Designing a nanobody against a bacterial DUF2442 protein

The surface this nanobody covers on its target, a bacterial DUF2442 domain-containing protein, consists of a short helix with neighbouring strands and loops. All structures and binding outcomes here are predicted, not measured.

The target sequence is: MLQPKVTAVKPLPDYKLLLDFETGEKKIFDVGPYIQGDWYGKLRDISVFHTVHIAGHTVAWADGQDIAPHELYDDSVPAS

The starting nanobody is: EVQLVESGGGLVQAGGSLRLSCVASGIIVSLSPLAWYRQPPGNERDWVATIFLDRTHYADSVKGRFTVSRDNAKNTLYLQMNSLEPEDTATYYCWDLYRQIWGQGTLVTVSS

This is the structural model for those sequences.
Amino acid sequence: MLQPKVTAVKPLPDYKLLLDFETGEKKIFDVGPYIQGDWYGKLRDISVFHTVHIAGHTVAWADGQDIAPHELYDDSVPAS
Amino acid sequence: EVQLVESGGGLVQAGGSLRLSCVASGIIVSLSPLAWYRQPPGNERDWVATIFLDRTHYADSVKGRFTVSRDNAKNTLYLQMNSLEPEDTATYYCWDLYRQIWGQGTLVTVSS
């Protein structure tokens, strides 16, 4: 409700994502800090990382990992 | 110019099969992460499957029923859909993750 909805996602080098939000904002989110342990560590595989897609109010990967919607918006930085 | 053109949609009864095609131009299908999405009537587009580096990944709702493949000589991506259910009714889109380009979509209607 309070956070803008993500509308598009594009993977960038170094496990970053370019995000478009419904506000027209473009932001860069760093997935790197999440890629540890057994569950999120699977995202290190480039073929898995490239399954990233919009899932409701956030992004998700094929195996079911996602990012909390507020973290996706609040912890990303403006792309320009 | 990059274009993706889907075809093969239609009306099919539950339990039936269809094969969708996505003909690409301006890209080489074996070098791009490509995906199928679907948009059920009145809903948002949902991810269905991705193929990249000869690896395929599927949404849980379609695993075991749908298969992605490609024909590099024809620069074409396929989605084989088996055991179709009414909830598979949607417009199906091909998508190039690097270029962020959608096709125009092809409608699949599954009747009970």

Numbering runs sequentially along each chain and follows no antibody scheme. At the start, the binder's Pro33 (CDR1), Phe52 (CDR2), Leu97 and Tyr98 (CDR3) gather around target His50. Other CDR2 residues lie along the helix, CDR3 reaches the strand containing target Lys10, and the framework meets target Lys5, Thr51, His53 and Ala62. Each candidate edits the best binder so far, called the baseline.

The first candidate changes tyrosine 98 to glutamate. Predicted affinity goes down. Tyr98 rests against target His50 and hydrogen-bonds to it, so losing the ring may be costly, though the variant has no reliable pose to confirm this.

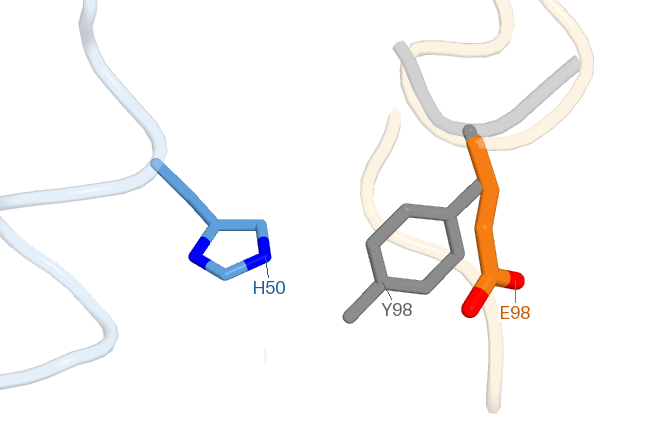
Tyrosine 98 to glutamate beside target His50, with the old side chain gray, the new one orange and the target blue. In every panel, a dashed line is a polar contact in that particular model; the text goes by what most predictions agree on, which may be fewer bonds.

Changing leucine 97 to tyrosine yields a binder expected to grip far less firmly than the baseline. Leu97 sits against target Pro11 and His50. The variant cannot be placed with confidence, but a large ring may not fit there.

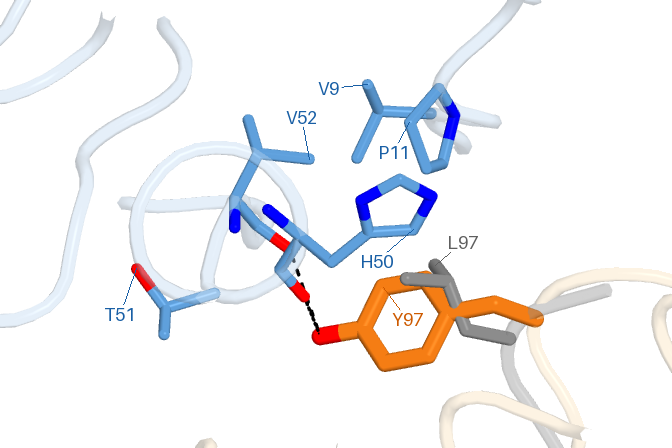
Leucine 97 to tyrosine, with target Pro11, His50 and Val52.

With leucine 97 changed to glutamine, the binder is predicted to grip better. Gln97 keeps the contact with target Pro11 and hydrogen-bonds to the backbone of His50 and Val52, suggesting that this spot suits a slim, polar side chain. Binder His57 also gains a hydrogen bond to target Ser47. This becomes the baseline.

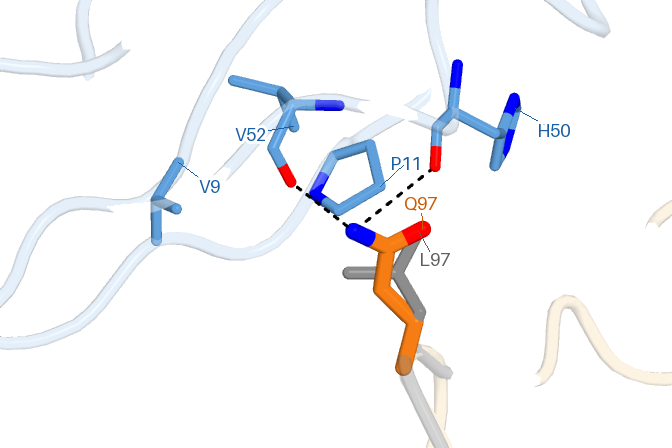
Leucine 97 to glutamine, with target Pro11, His50 and Val52.

The next candidate changes proline 33 to glutamate, and its modelled binding falls far short of the baseline. Pro33 lies against target His50. No dependable pose emerges, but a flexible, charged side chain may be a poor substitute for the compact ring.

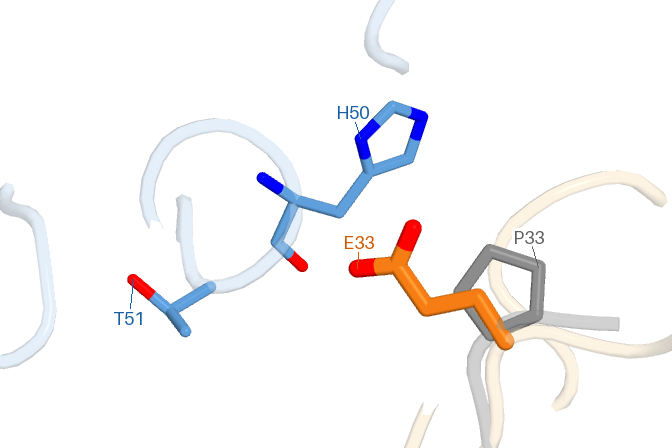
Proline 33 to glutamate, overlaid on the earlier pose near target His50 and Thr51.

By the model's reckoning, changing tyrosine 58 to phenylalanine in CDR2 gives about as good a binder as the baseline. Both rings only graze target Ala62, so the hydroxyl seems to matter little. Tyr58 stays.

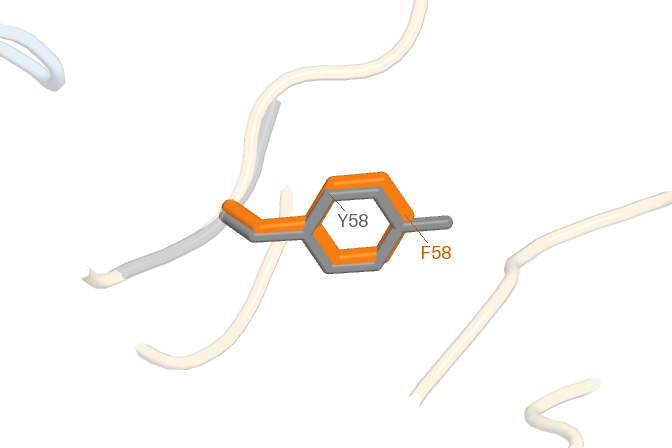
Tyrosine 58 to phenylalanine, with no target residue near enough to draw.

Changing phenylalanine 52 to threonine and glutamine 97 to glycine makes predicted binding much weaker. The edits remove a ring that touches target His50 and an amide that bonds to the target backbone. Either loss could matter, and the resulting pose is uncertain.

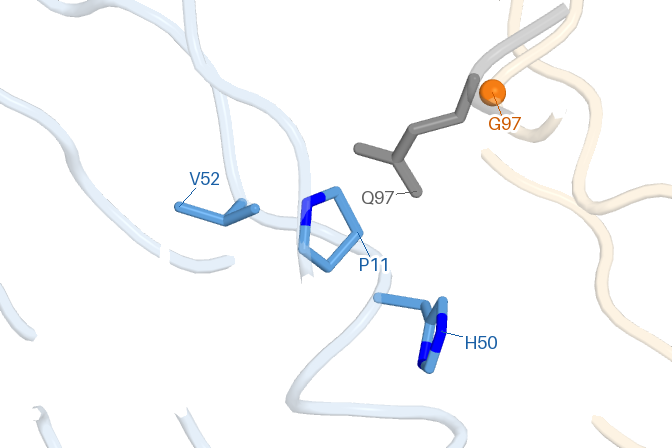
Glutamine 97 to glycine, overlaid on the earlier pose near target Pro11, His50 and Val52.

Another candidate pairs serine 32 to asparagine, in CDR1, with tyrosine 98 to glutamate. Predicted affinity goes up, and both edits enter the baseline. Neither residue at 32 touches the target steadily. Glu98 keeps the backbone hydrogen bond to target Lys10 but gives up contact with His50, while binder Gln97 loses its bond to target Val52. An acid near Lys10 is plausibly favorable, yet Glu98 alone hurt the starting design. The difference could lie with Asn32 or the presence of Gln97; the contacts do not settle it.

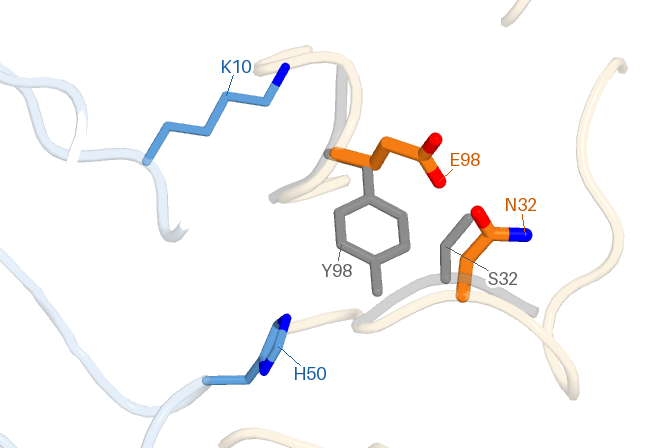
Tyrosine 98 to glutamate and serine 32 to asparagine, with target Lys10 and His50.

Changing threonine 50 to isoleucine in CDR2 yields a binder computed to hold far less firmly. Binder Thr50 rests on target Thr51, whereas isoleucine meets target His50 instead. The extra bulk may disturb the fit against the helix.

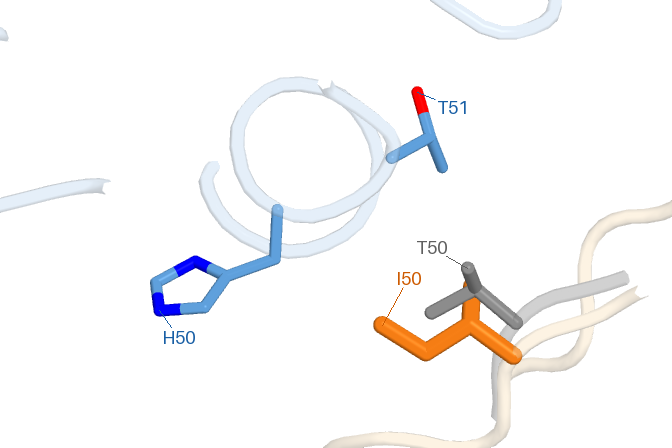
Threonine 50 to isoleucine, with target His50 and Thr51.

With phenylalanine 52 changed to leucine and glutamine 100, in CDR3, to tryptophan, the predicted grip is much worse. Leu52 still touches target His50. Where Gln100 meets only target Lys10, Trp100 also covers Ala8, Val9, Leu18 and Asp20 and bonds to the Val9 backbone. Binder Thr50, however, loses target Thr51. A broader footprint is no guarantee of improvement, and neither edit can be blamed alone.

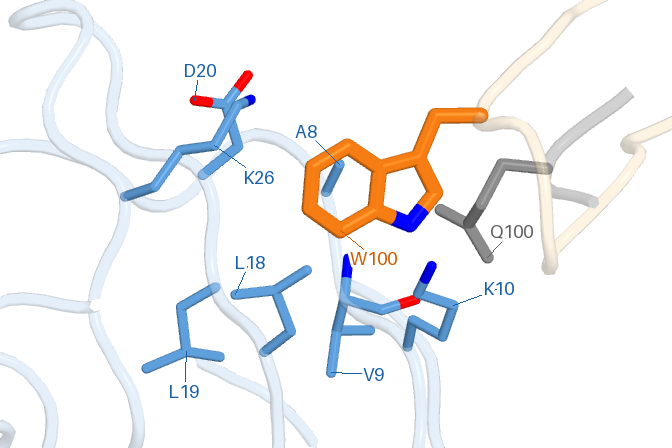
Glutamine 100 to tryptophan, with target Ala8, Val9, Lys10, Leu18 and Asp20.

A candidate combining threonine 50 to glutamine with arginine 55 to asparagine, both in CDR2, underperforms the baseline in modelled binding. Gln50 adds a hydrogen bond to the backbone of target His50, but Asn55 lacks arginine's salt bridge to target Asp45. Binder Tyr37 also loses target His53, and binder His57 its bond to Ser47. Together these losses may outweigh the gain.

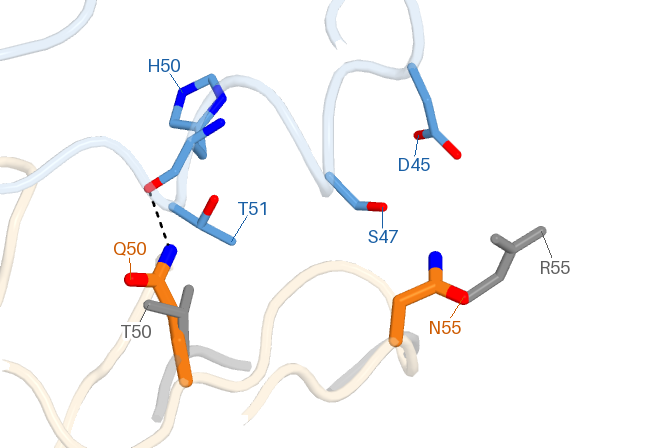
Threonine 50 to glutamine and arginine 55 to asparagine, with target Asp45, Ser47, His50 and Thr51.

By the model's reckoning, changing phenylalanine 52 to tyrosine gives a stronger binder, which becomes the baseline. Both rings lie against target His50. The hydroxyl may suit the polar surroundings, but no new contact explains the gain.

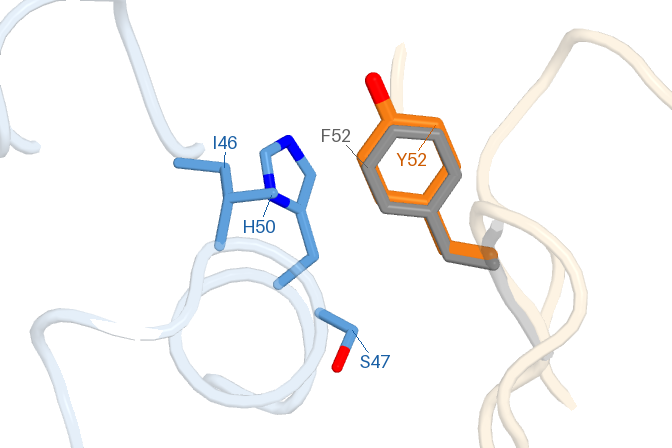
Phenylalanine 52 to tyrosine, with target Ile46, Ser47 and His50.

Changing tyrosine 52 to glutamate makes computed binding much weaker. Glu52 still touches target His50 and adds a hydrogen bond to it, but binder Pro33 loses its contact there. The bond apparently cannot replace an aromatic face.

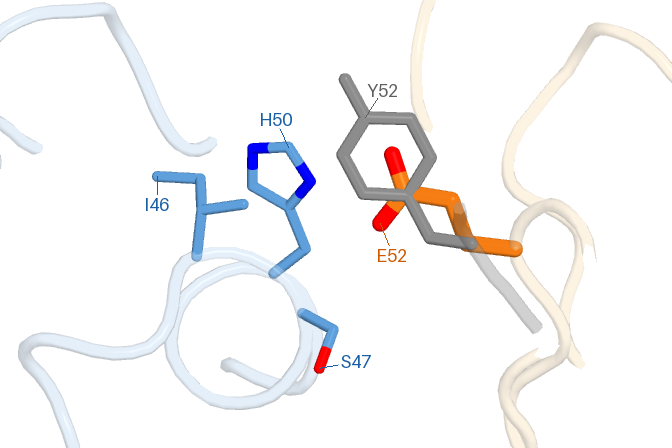
Tyrosine 52 to glutamate, with target Ile46, Ser47 and His50.

When the edit is tyrosine 52 to tryptophan, predicted affinity drops. Contact with target His50 persists, leaving the cause unclear; perhaps the double ring fits less well than a single one.

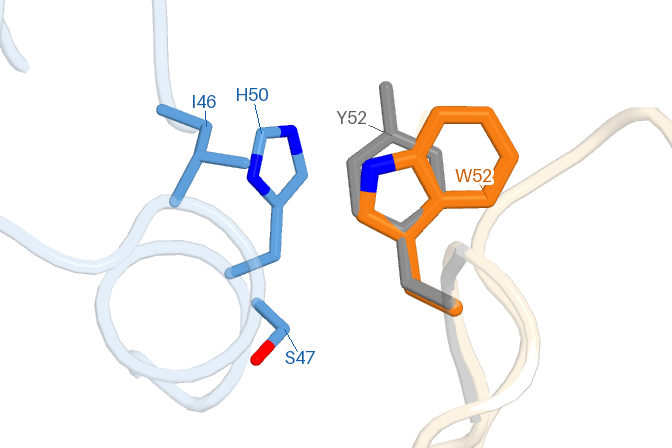
Tyrosine 52 to tryptophan, with target Ile46, Ser47 and His50.

Changing proline 33 to leucine and tyrosine 52 to aspartate yields a binder expected to grip far less firmly. Leu33 still meets target His50, while Asp52 trades packing for a hydrogen bond, and binder Gln97 stops nestling against that histidine. The enclosure probably loosens, though each edit's share is unknown.

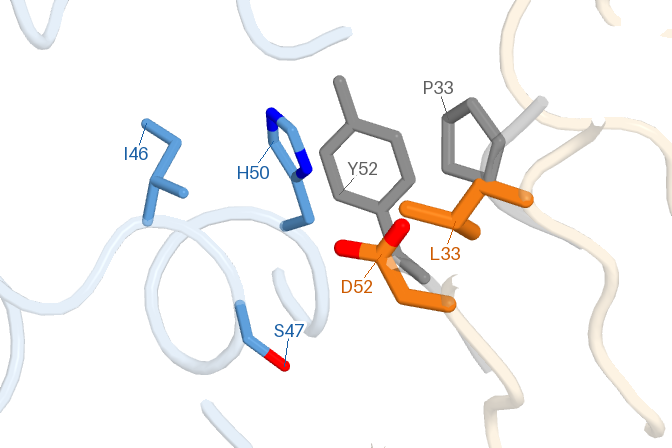
Tyrosine 52 to aspartate and proline 33 to leucine, with target Ile46, Ser47 and His50.

With arginine 55 changed to tyrosine, the modelled grip is much worse. Tyrosine keeps contact with target Ser47 but cannot form the salt bridge to Asp45. A salt bridge that this baseline makes between binder Glu98 and target Lys10 also disappears, so lost charge pairing is a likely cause.

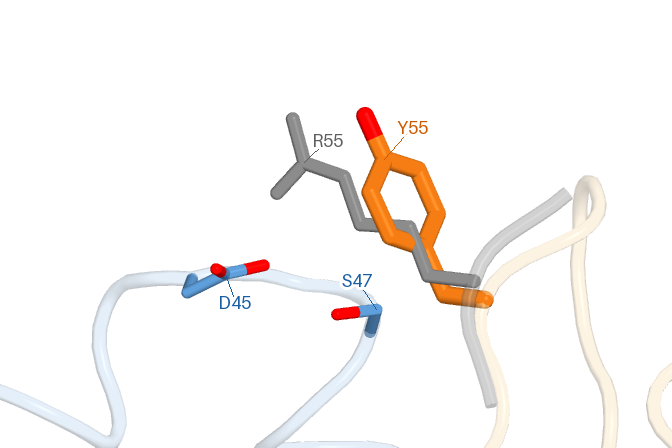
Arginine 55 to tyrosine, with target Asp45 and Ser47.

Combining threonine 56 to alanine, in CDR2, with glutamate 98 to methionine leaves predicted binding far below the baseline. Position 56 makes no lasting target contact either way. Met98 keeps the backbone bond to target Lys10 but loses the salt bridge, and binder Gln97 no longer rests against target His50. The missing charge is a plausible cause, although Ala56 could also affect its loop.

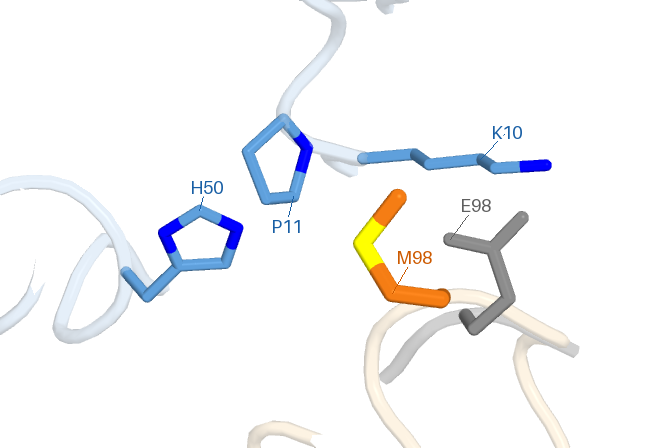
Glutamate 98 to methionine, with target Lys10, Pro11 and His50.

By the model's reckoning, changing tyrosine 58 to aspartate gives a weaker binder. Only a glancing touch on target Ala62 is lost. Since phenylalanine is tolerated, the ring may support the binder's own structure, or the charge may be unwelcome.

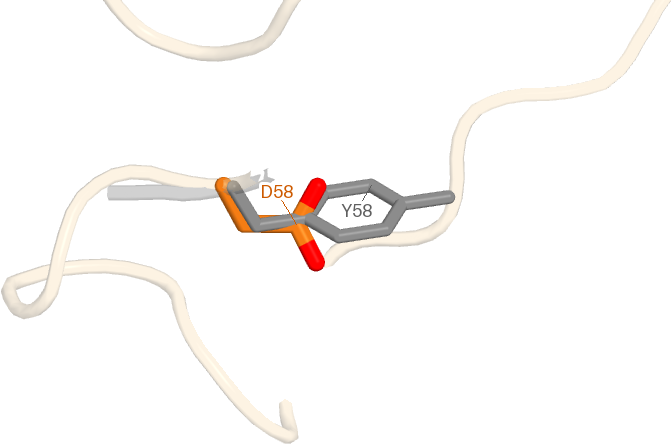
Tyrosine 58 to aspartate, with no target residue near enough to draw.

The best design carries serine 32 to asparagine, phenylalanine 52 to tyrosine, leucine 97 to glutamine and tyrosine 98 to glutamate. It is predicted to bind far better than the start, with a confidently modelled interface.

Its sequence is: EVQLVESGGGLVQAGGSLRLSCVASGIIVSLNPLAWYRQPPGNERDWVATIYLDRTHYADSVKGRFTVSRDNAKNTLYLQMNSLEPEDTATYYCWDQERQIWGQGTLVTVSS

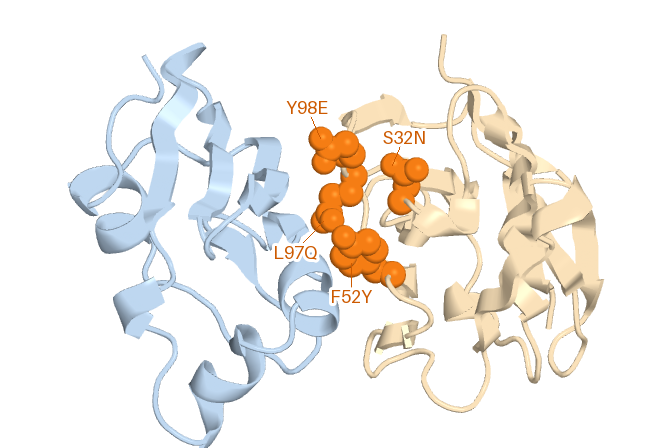
The final complex, with the target pale blue, the binder pale orange and side chains that differ from the start as orange spheres.

The predictions favor a binder that surrounds target His50 with compact Pro33, a single aromatic ring at 52, preferably tyrosine, and Gln97, whose amide reaches the target backbone. They favor complementary charges on either side, with Arg55 facing target Asp45 and, in the company of Asn32 and Gln97, Glu98 facing target Lys10. The binder's small Thr50 and its His57 lie along the helix, and Gln100 bonds to the backbone of target Val9. Framework Tyr37, Glu44 and Trp47 complete the interface, though no edit tests them. The predictions disfavor acids at 33, 52 and 58, extra bulk at 50, tryptophan at 52, tyrosine at 97, and giving up either salt bridge.